Engineer: The site features a tyrosine, with its broad ring and hydrogen-bonding hydroxyl, right beside a phenylalanine on a helix. The target is a BLUF domain-containing protein from Sphingomonadales, possibly just one domain of it, and the design is a 63-residue helical minibinder.

Target sequence: MSLKTLLYVSESLLRLPEEAGRLRNILETSRSRNAALEVTGALVAARGHFAQVLEGPDGAVASIMASVSRDPRHRRVTTVLERAIAHRQFEAWSMCLAYSGNSFYVDRHIAPLLDAPGGGAGAPPLLASQLFYLIRELTLAARR

Starting binder: MTKKEILEELKDIADDLFKIQFNIVEESGDLDNEEAREEWSKVHKIRMKVDKEIDKLEKELNQ

Predicted complex (target, then binder):
Amino acid sequence: MSLKTLLYVSESLLRLPEEAGRLRNILETSRSRNAALEVTGALVAARGHFAQVLEGPDGAVASIMASVSRDPRHRRVTTVLERAIAHRQFEAWSMCLAYSGNSFYVDRHIAPLLDAPGGGAGAPPLLASQLFYLIRELTLAARR
Amino acid sequence: MTKKEILEELKDIADDLFKIQFNIVEESGDLDNEEAREEWSKVHKIRMKVDKEIDKLEKELNQ
């Protein structure tokens, strides 16, 4: 069975912290579904934005992305990285949650990927790779 | 220096650290390069301190 990693960014329609309960519901549902589908990953909720890595079998990732794309809790869902992988990077997590709220984090790491000409197809590959490293680092800090 | 001026200097430092991290990714060419990830993470630890101060000042200036 082939494994893939997929990173998308999106514009959140949740108001945080006021709607934190809705974010927790997303996490609970994601953790159960992802475990059943052998999908691992991480979700970053940042000032008006989401970034999420999904890691697992091709069919499972595709199925989750179809559901993600129709989810009304965000819009402008844009896949910025998608590649075959030999080994998982998020094996300990059905879904890890991380937060960052400052303007620099969003302005440098998320918004440029979302606003790239041509959408996901035009996203700068090295910038997407750097966001992947950032998300990975956030999950490693959480394991401690 | 004013809080606004300090915030802009911190953002400049964060941008420099971002560029260093970007170069590490560019030179490695591979997301799975463990040595590159370790070097990237060392820079990120410094950046976390700067990001924390940016968060603090942005909240203070928006009150």
């Amino acid at each position: 069975m082939s494994l893939k990693t997929l990173l998308y960014v999106s514009e959140s329609l949740l108001r945080l912290p006021e709607e934190a309960g809705r974010l927790r519901n997303i996490l609970e549902t994601s953790r159960s579904r992802n475990a059943a589908l052998e999908v691992t990953g991480a979700l970053v909720a940042a000032r008006g934005h989401f970034a999420q890595v999904l890691e697992g079998p091709d069919g499972a990732v595709a199925s989750i992305m179809a559901s993600v794309s129709r989810d009304p809790r965000h819009r402008r869902v844009t896949t910025v990285l998608e590649r075959a992988i030999a080994h998982r990077q998020f094996e300990a997590w059905s879904m890890c949650l991380a937060y960052s709220g400052n303007s620099f984090y969003v302005d440098r790491h998320i918004a440029p990927l979302l606003d790239a000409p041509g959408g996901g197809a035009g996203a700068p590959p090295l910038l997407a790779s750097q966001l992947f490293y950032l998300i990975r680092e956030l999950t490693l800090a959480a394991r401690r | 220096m004013t809080k606004k001026e300090i915030l802009e200097e911190l953002k400049d430092i964060a941008d420099d650290l971002f560029k260093i991290q970007f170069n590490i990714v560019e030179e490695s060419g591979d997301l799975d390069n463990e040595e590159a990830r370790e070097e990237w993470s060392k820079v990120h630890k410094i950046r976390m301190k700067v990001d924390k101060e940016i968060d603090k000042l942005e909240k203070e200036l928006n009150q």

How should the results be read?

Analyst: Every structure is a model, and every effect on binding is an estimate that no experiment has checked. Each variant is compared with the template, the best design so far. That is initially the starting binder, which the prediction cannot place reliably on the target.

Engineer: What does Ala14Pro do in the binder's first helix?

Analyst: It is expected to make no real difference. Proline tends to disrupt a helix, but neither version has a dependable pose, so there may be little binding to lose.

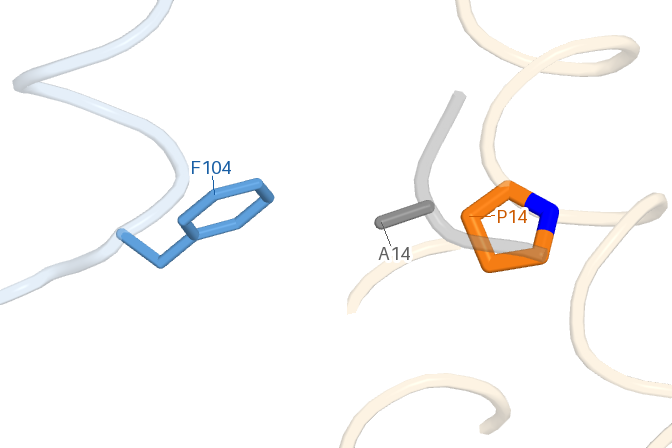
Ala14Pro near target Phe104, with the old side chain in gray, the new one in orange and target residues in blue. Throughout, dashed lines are the polar contacts of just the one model drawn; only those that persist from model to model count as bonds in the text.

Engineer: What about Val25Glu with Arg47Tyr?

Analyst: The pair is level with the template by the score. The first helix gains an acid and the second trades a positive charge for a ring, yet the binder's position remains uncertain.

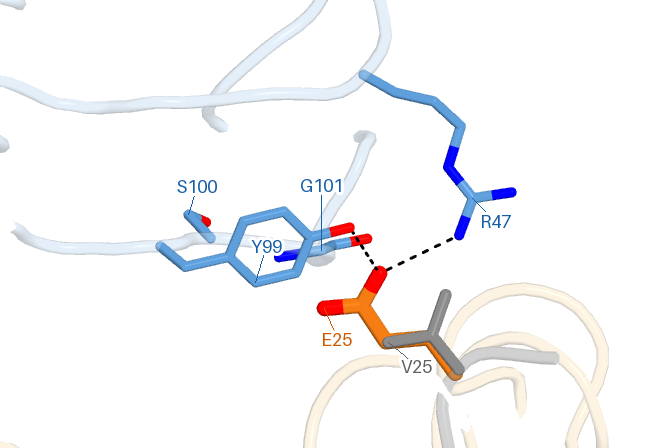
Val25Glu, with the old binder laid onto the new pose, near target Arg47, Tyr99, Ser100 and Gly101.

Engineer: And Arg47Tyr with Asp55Glu?

Analyst: Predicted stability is about the same. Lengthening the acid at binder position 55 keeps its charge, and this second pairing with tyrosine also yields no trustworthy interface.

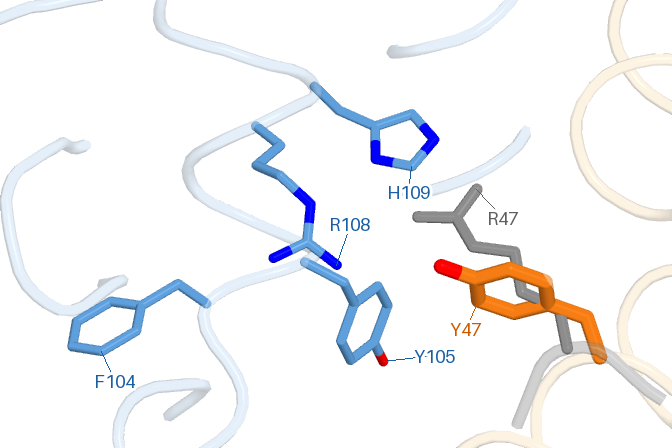
Arg47Tyr with target Phe104, Tyr105, Arg108 and His109.

Engineer: How do Phe18Glu and Trp40Gly fare together?

Analyst: They are expected to hurt. Each binder helix loses a large aromatic side chain, and glycine favors fraying. Either could matter, but there are no reliable contacts to decide between them.

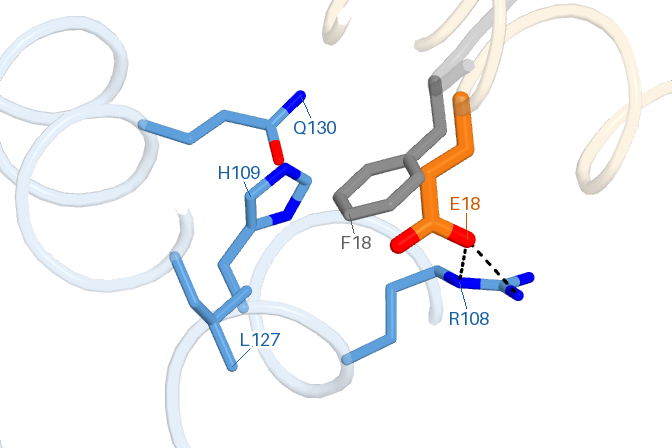
Phe18Glu with target Arg108, His109, Leu127 and Gln130.

Engineer: What happens with Asp51Pro and Glu58Gln?

Analyst: This variant is inferior by the score. The binder's second helix loses two negative charges and gains a proline that may kink it. With both poses uncertain, the cause stays open.

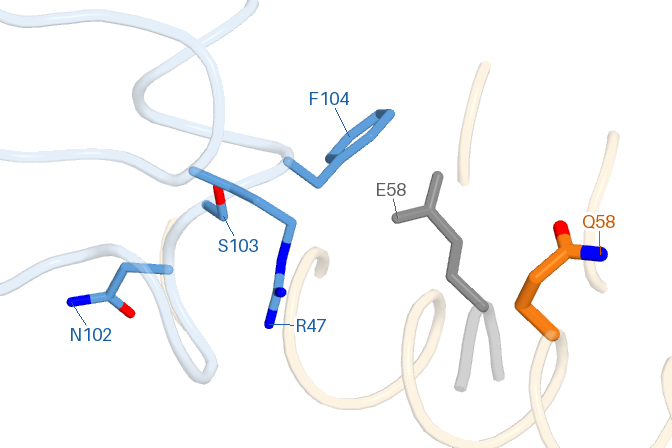
Glu58Gln with target Arg47, Asn102, Ser103 and Phe104.

Engineer: Suppose the change is Phe18Tyr alone.

Analyst: It is expected neither to help nor to hurt. The ring stays and gains a hydroxyl, and the binder still finds no definite place to sit.

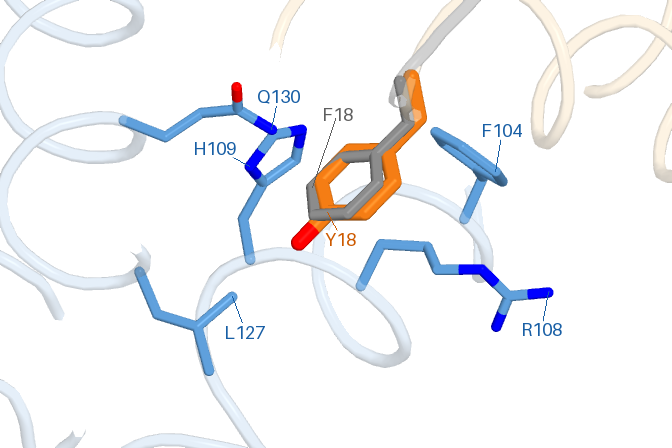
Phe18Tyr with target Phe104, Arg108, His109, Leu127 and Gln130.

Engineer: And Phe22Tyr, one turn along that helix?

Analyst: That too is essentially tied by the score. Without a settled pose, a tie says little about whether an interface would tolerate the hydroxyl. The starting binder remains the template.

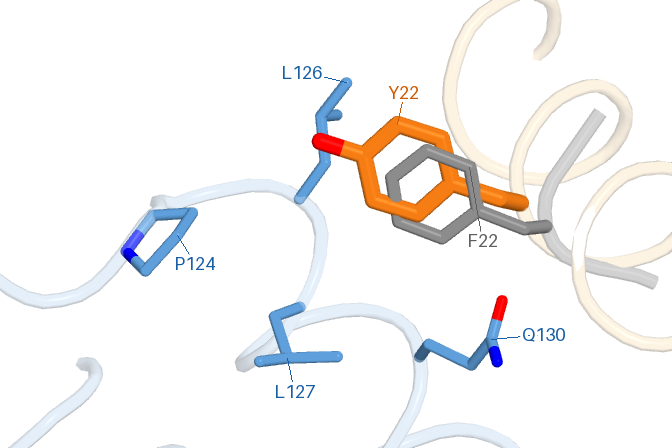
Phe22Tyr with target Pro124, Leu126, Leu127 and Gln130.

Engineer: What does Ala14Ile do?

Analyst: It is predicted to stabilize the complex greatly, and a clear pose emerges. Binder Ile14 rests against target Phe104 and Tyr105, the neighboring aromatic pair. Its branched hydrocarbon probably covers ring surface that alanine and proline cannot reach. This variant becomes the template.

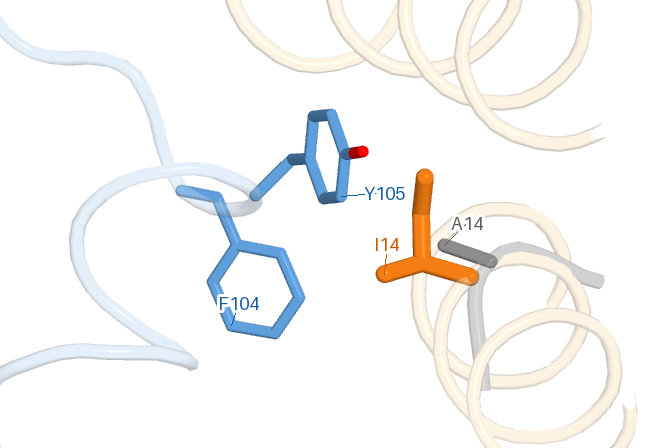
Ala14Ile with target Phe104 and Tyr105.

Engineer: How about Ser41Pro with Ile54Phe?

Analyst: They are expected to hurt badly. In the template's second helix, Ser41 hydrogen-bonds to target Glu137 and Ile54 lies against target Phe104. The variant has no dependable pose. Proline removes the hydroxyl and may bend the helix, while phenylalanine may crowd the target's ring, and the two effects cannot be separated.

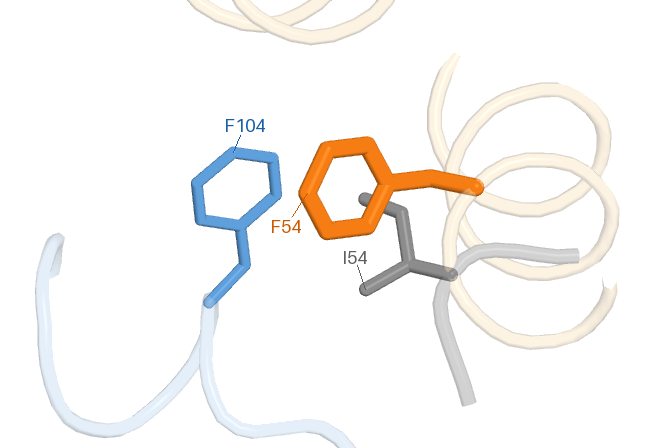
Ile54Phe with target Phe104.

Engineer: What comes of Val25Met with Ser41Asn?

Analyst: The result is far inferior by the score, and the pose becomes uncertain. Binder Val25 nestles against target Gln130 and Tyr133, where a longer methionine may fit poorly. Asparagine can form hydrogen bonds, but perhaps not with the geometry serine offers target Glu137. Either change could be responsible.

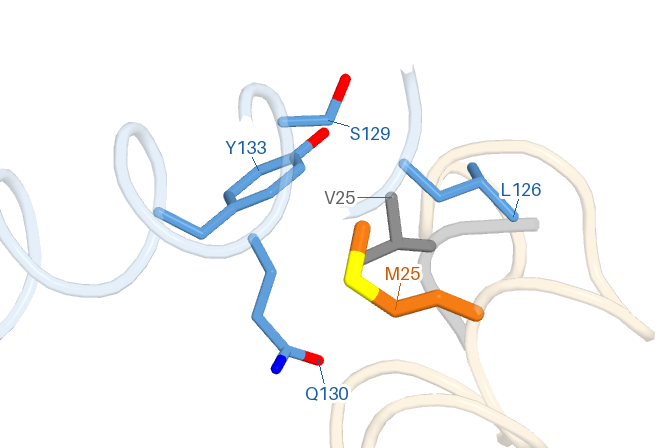
Val25Met with target Leu126, Ser129, Gln130 and Tyr133.

Engineer: And Val25Met paired with Glu26Asp?

Analyst: That combination is predicted to destabilize the complex severely. Besides replacing the valine, it shortens binder Glu26, which leans on target Leu126, and again no reliable pose survives. Methionine is common to both pairs, but that does not establish it as the cause.

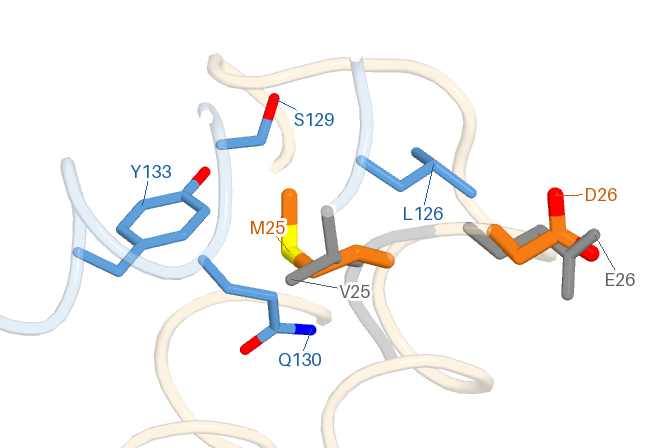
Val25Met and Glu26Asp with target Leu126, Ser129, Gln130 and Tyr133.

Engineer: What does Glu26Asp do by itself?

Analyst: It is expected to hurt greatly, enough to explain the previous result without methionine. The charge is unchanged, yet the pose is lost. Aspartate has less hydrocarbon to lay against target Leu126 and holds its charge nearer the backbone. It is also a poorer helix former, which may unsettle this end of the binder's first helix.

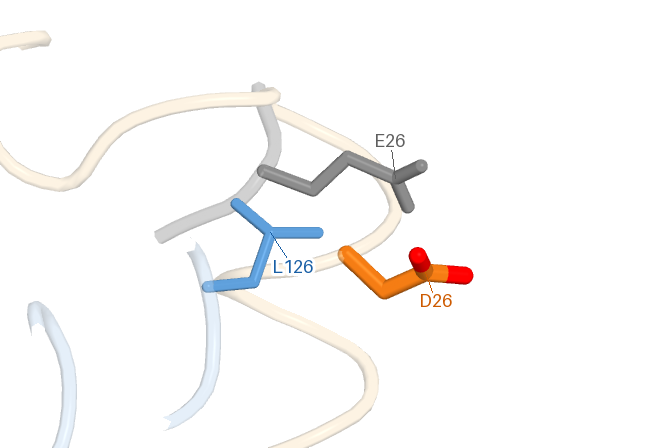
Glu26Asp with target Leu126.

Engineer: What about Arg47Ala with Asp55Asn?

Analyst: Together they are predicted to stabilize the complex substantially. Binder Arg47 touches target Tyr105 and hydrogen-bonds to His109, whereas alanine keeps only the tyrosine contact. Binder Asp55 has no consistent partner, and asparagine merely grazes target Arg47, Asn102, Ser103 and Phe104.

The first helix also gains contacts. Binder Phe18 meets target Arg108, Gln21 hydrogen-bonds to target Tyr105, and Phe22 makes a backbone hydrogen bond with target Gln130. Removing a bulky positive side chain may let that helix seat more closely, though neither change is tested alone. Both join Ile14 in the template.

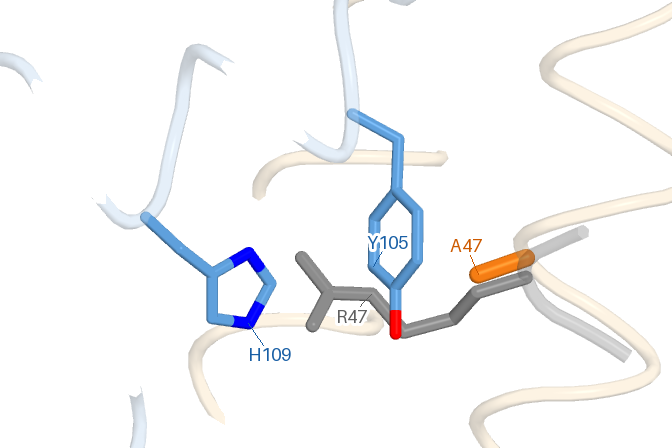
Arg47Ala with target Tyr105 and His109.

Engineer: How do Phe22Tyr and Val25His turn out?

Analyst: They are far inferior by the score, although both positions keep their partners. Binder residue 22 still meets target Leu126, Leu127 and Gln130, and residue 25 still meets Ser129, Gln130 and Tyr133.

The losses are in the binder's loop, where Asp30 gives up a backbone hydrogen bond with target Tyr133 and Leu31 leaves target Arg83 and Ser129. The larger histidine may push the loop away. Tyrosine is not cleared, however, since its earlier neutral result comes from a binder with no settled pose.

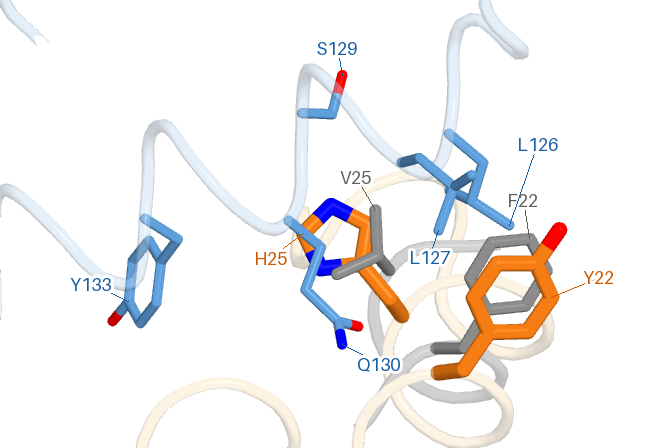
Val25His and Phe22Tyr with target Leu126, Leu127, Ser129, Gln130 and Tyr133.

Engineer: And Glu26Lys with Asp30Gly?

Analyst: Predicted stability hardly moves, so the template stays. Binder Lys26 only brushes target Leu126, as does Gly30, and the loop's backbone bond with target Tyr133 disappears. Binder Leu31 loses target Arg83 and Ser129, while Val25 trades Tyr133 for Leu126. Binder Gln21 may compensate by packing against target Tyr105 and hydrogen-bonding to His109.

In this pairing, position 26 needs neither a negative charge nor close contact with the leucine. Lysine suits a helix, which fits the idea that aspartate's trouble is partly structural.

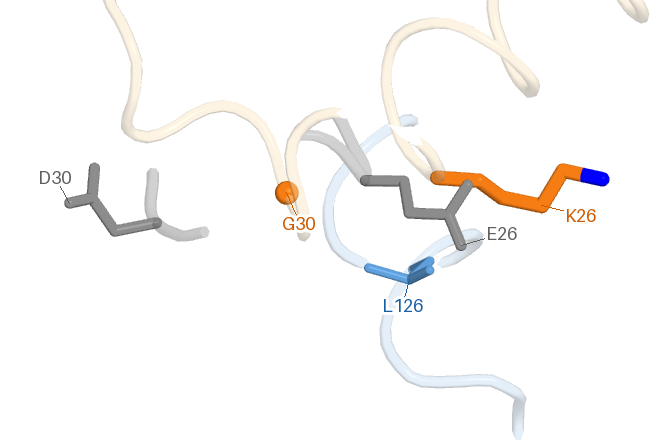
Glu26Lys and Asp30Gly with target Leu126.

Engineer: What does Ile14Met do?

Analyst: It is expected to hurt, and the template keeps isoleucine. Methionine still touches target Phe104 and Tyr105, but its flexible, unbranched chain may fit them less snugly. Farther away, binder Arg37 loses contact with target Arg136, which removes both packing and a like-charge encounter. The contacts alone do not explain the decline.

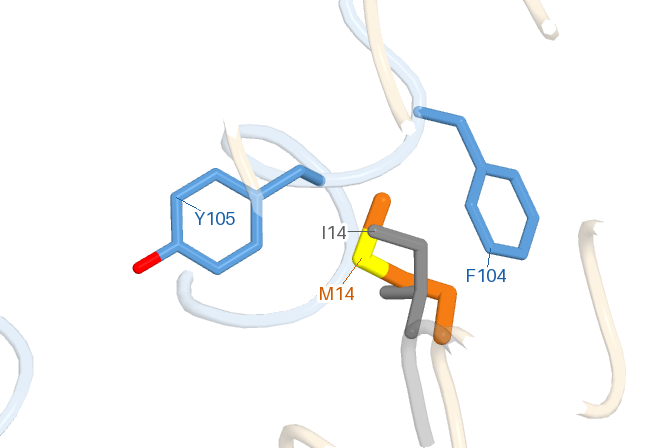
Ile14Met with target Phe104 and Tyr105.

Engineer: Which design is best overall?

Analyst: The one carrying Ala14Ile, Arg47Ala and Asp55Asn. It is far superior to the start by the score, and its interface is modeled with confidence.

Its sequence is: MTKKEILEELKDIIDDLFKIQFNIVEESGDLDNEEAREEWSKVHKIAMKVDKEINKLEKELNQ

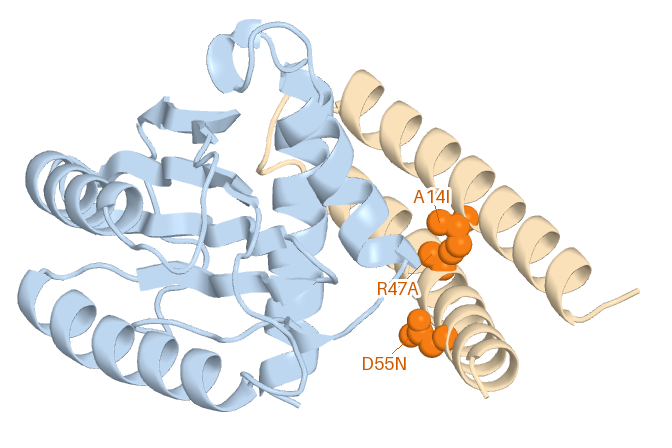
The whole final complex, with the target in pale blue, the binder in pale orange and side chains that differ from the start as orange spheres.

Engineer: So what does this target want from a binder?

Analyst: The predictions favor nonpolar cover for target Phe104 and Tyr105. The clearest evidence is at binder position 14, where branched isoleucine does best of the residues tried. Binder Ile54, Ala47 and Met48 add to that cover, and a small residue at 47 is favored together with a neutral amide at 55. Binder Gln21, His44 and Asp51 supply hydrogen bonds around the tyrosine.

Along the target helix from Leu126 to Glu137, the model uses aromatic rings at binder positions 18, 22 and 40, a compact valine at 25 and the loop's Leu31. Binder Ser41 bonds to target Glu137, and salt bridges join binder Asp15 to target Arg108 and binder Glu58 to target Arg47. These roles rest on modeled contacts or paired changes, so they are less certain.

The predictions argue against aspartate at binder position 26 and against replacing Ile14 with methionine. More tentatively, they disfavor larger residues at 25 and 54, replacing Ser41, stripping the rings from 18 and 40, and putting proline in the second helix.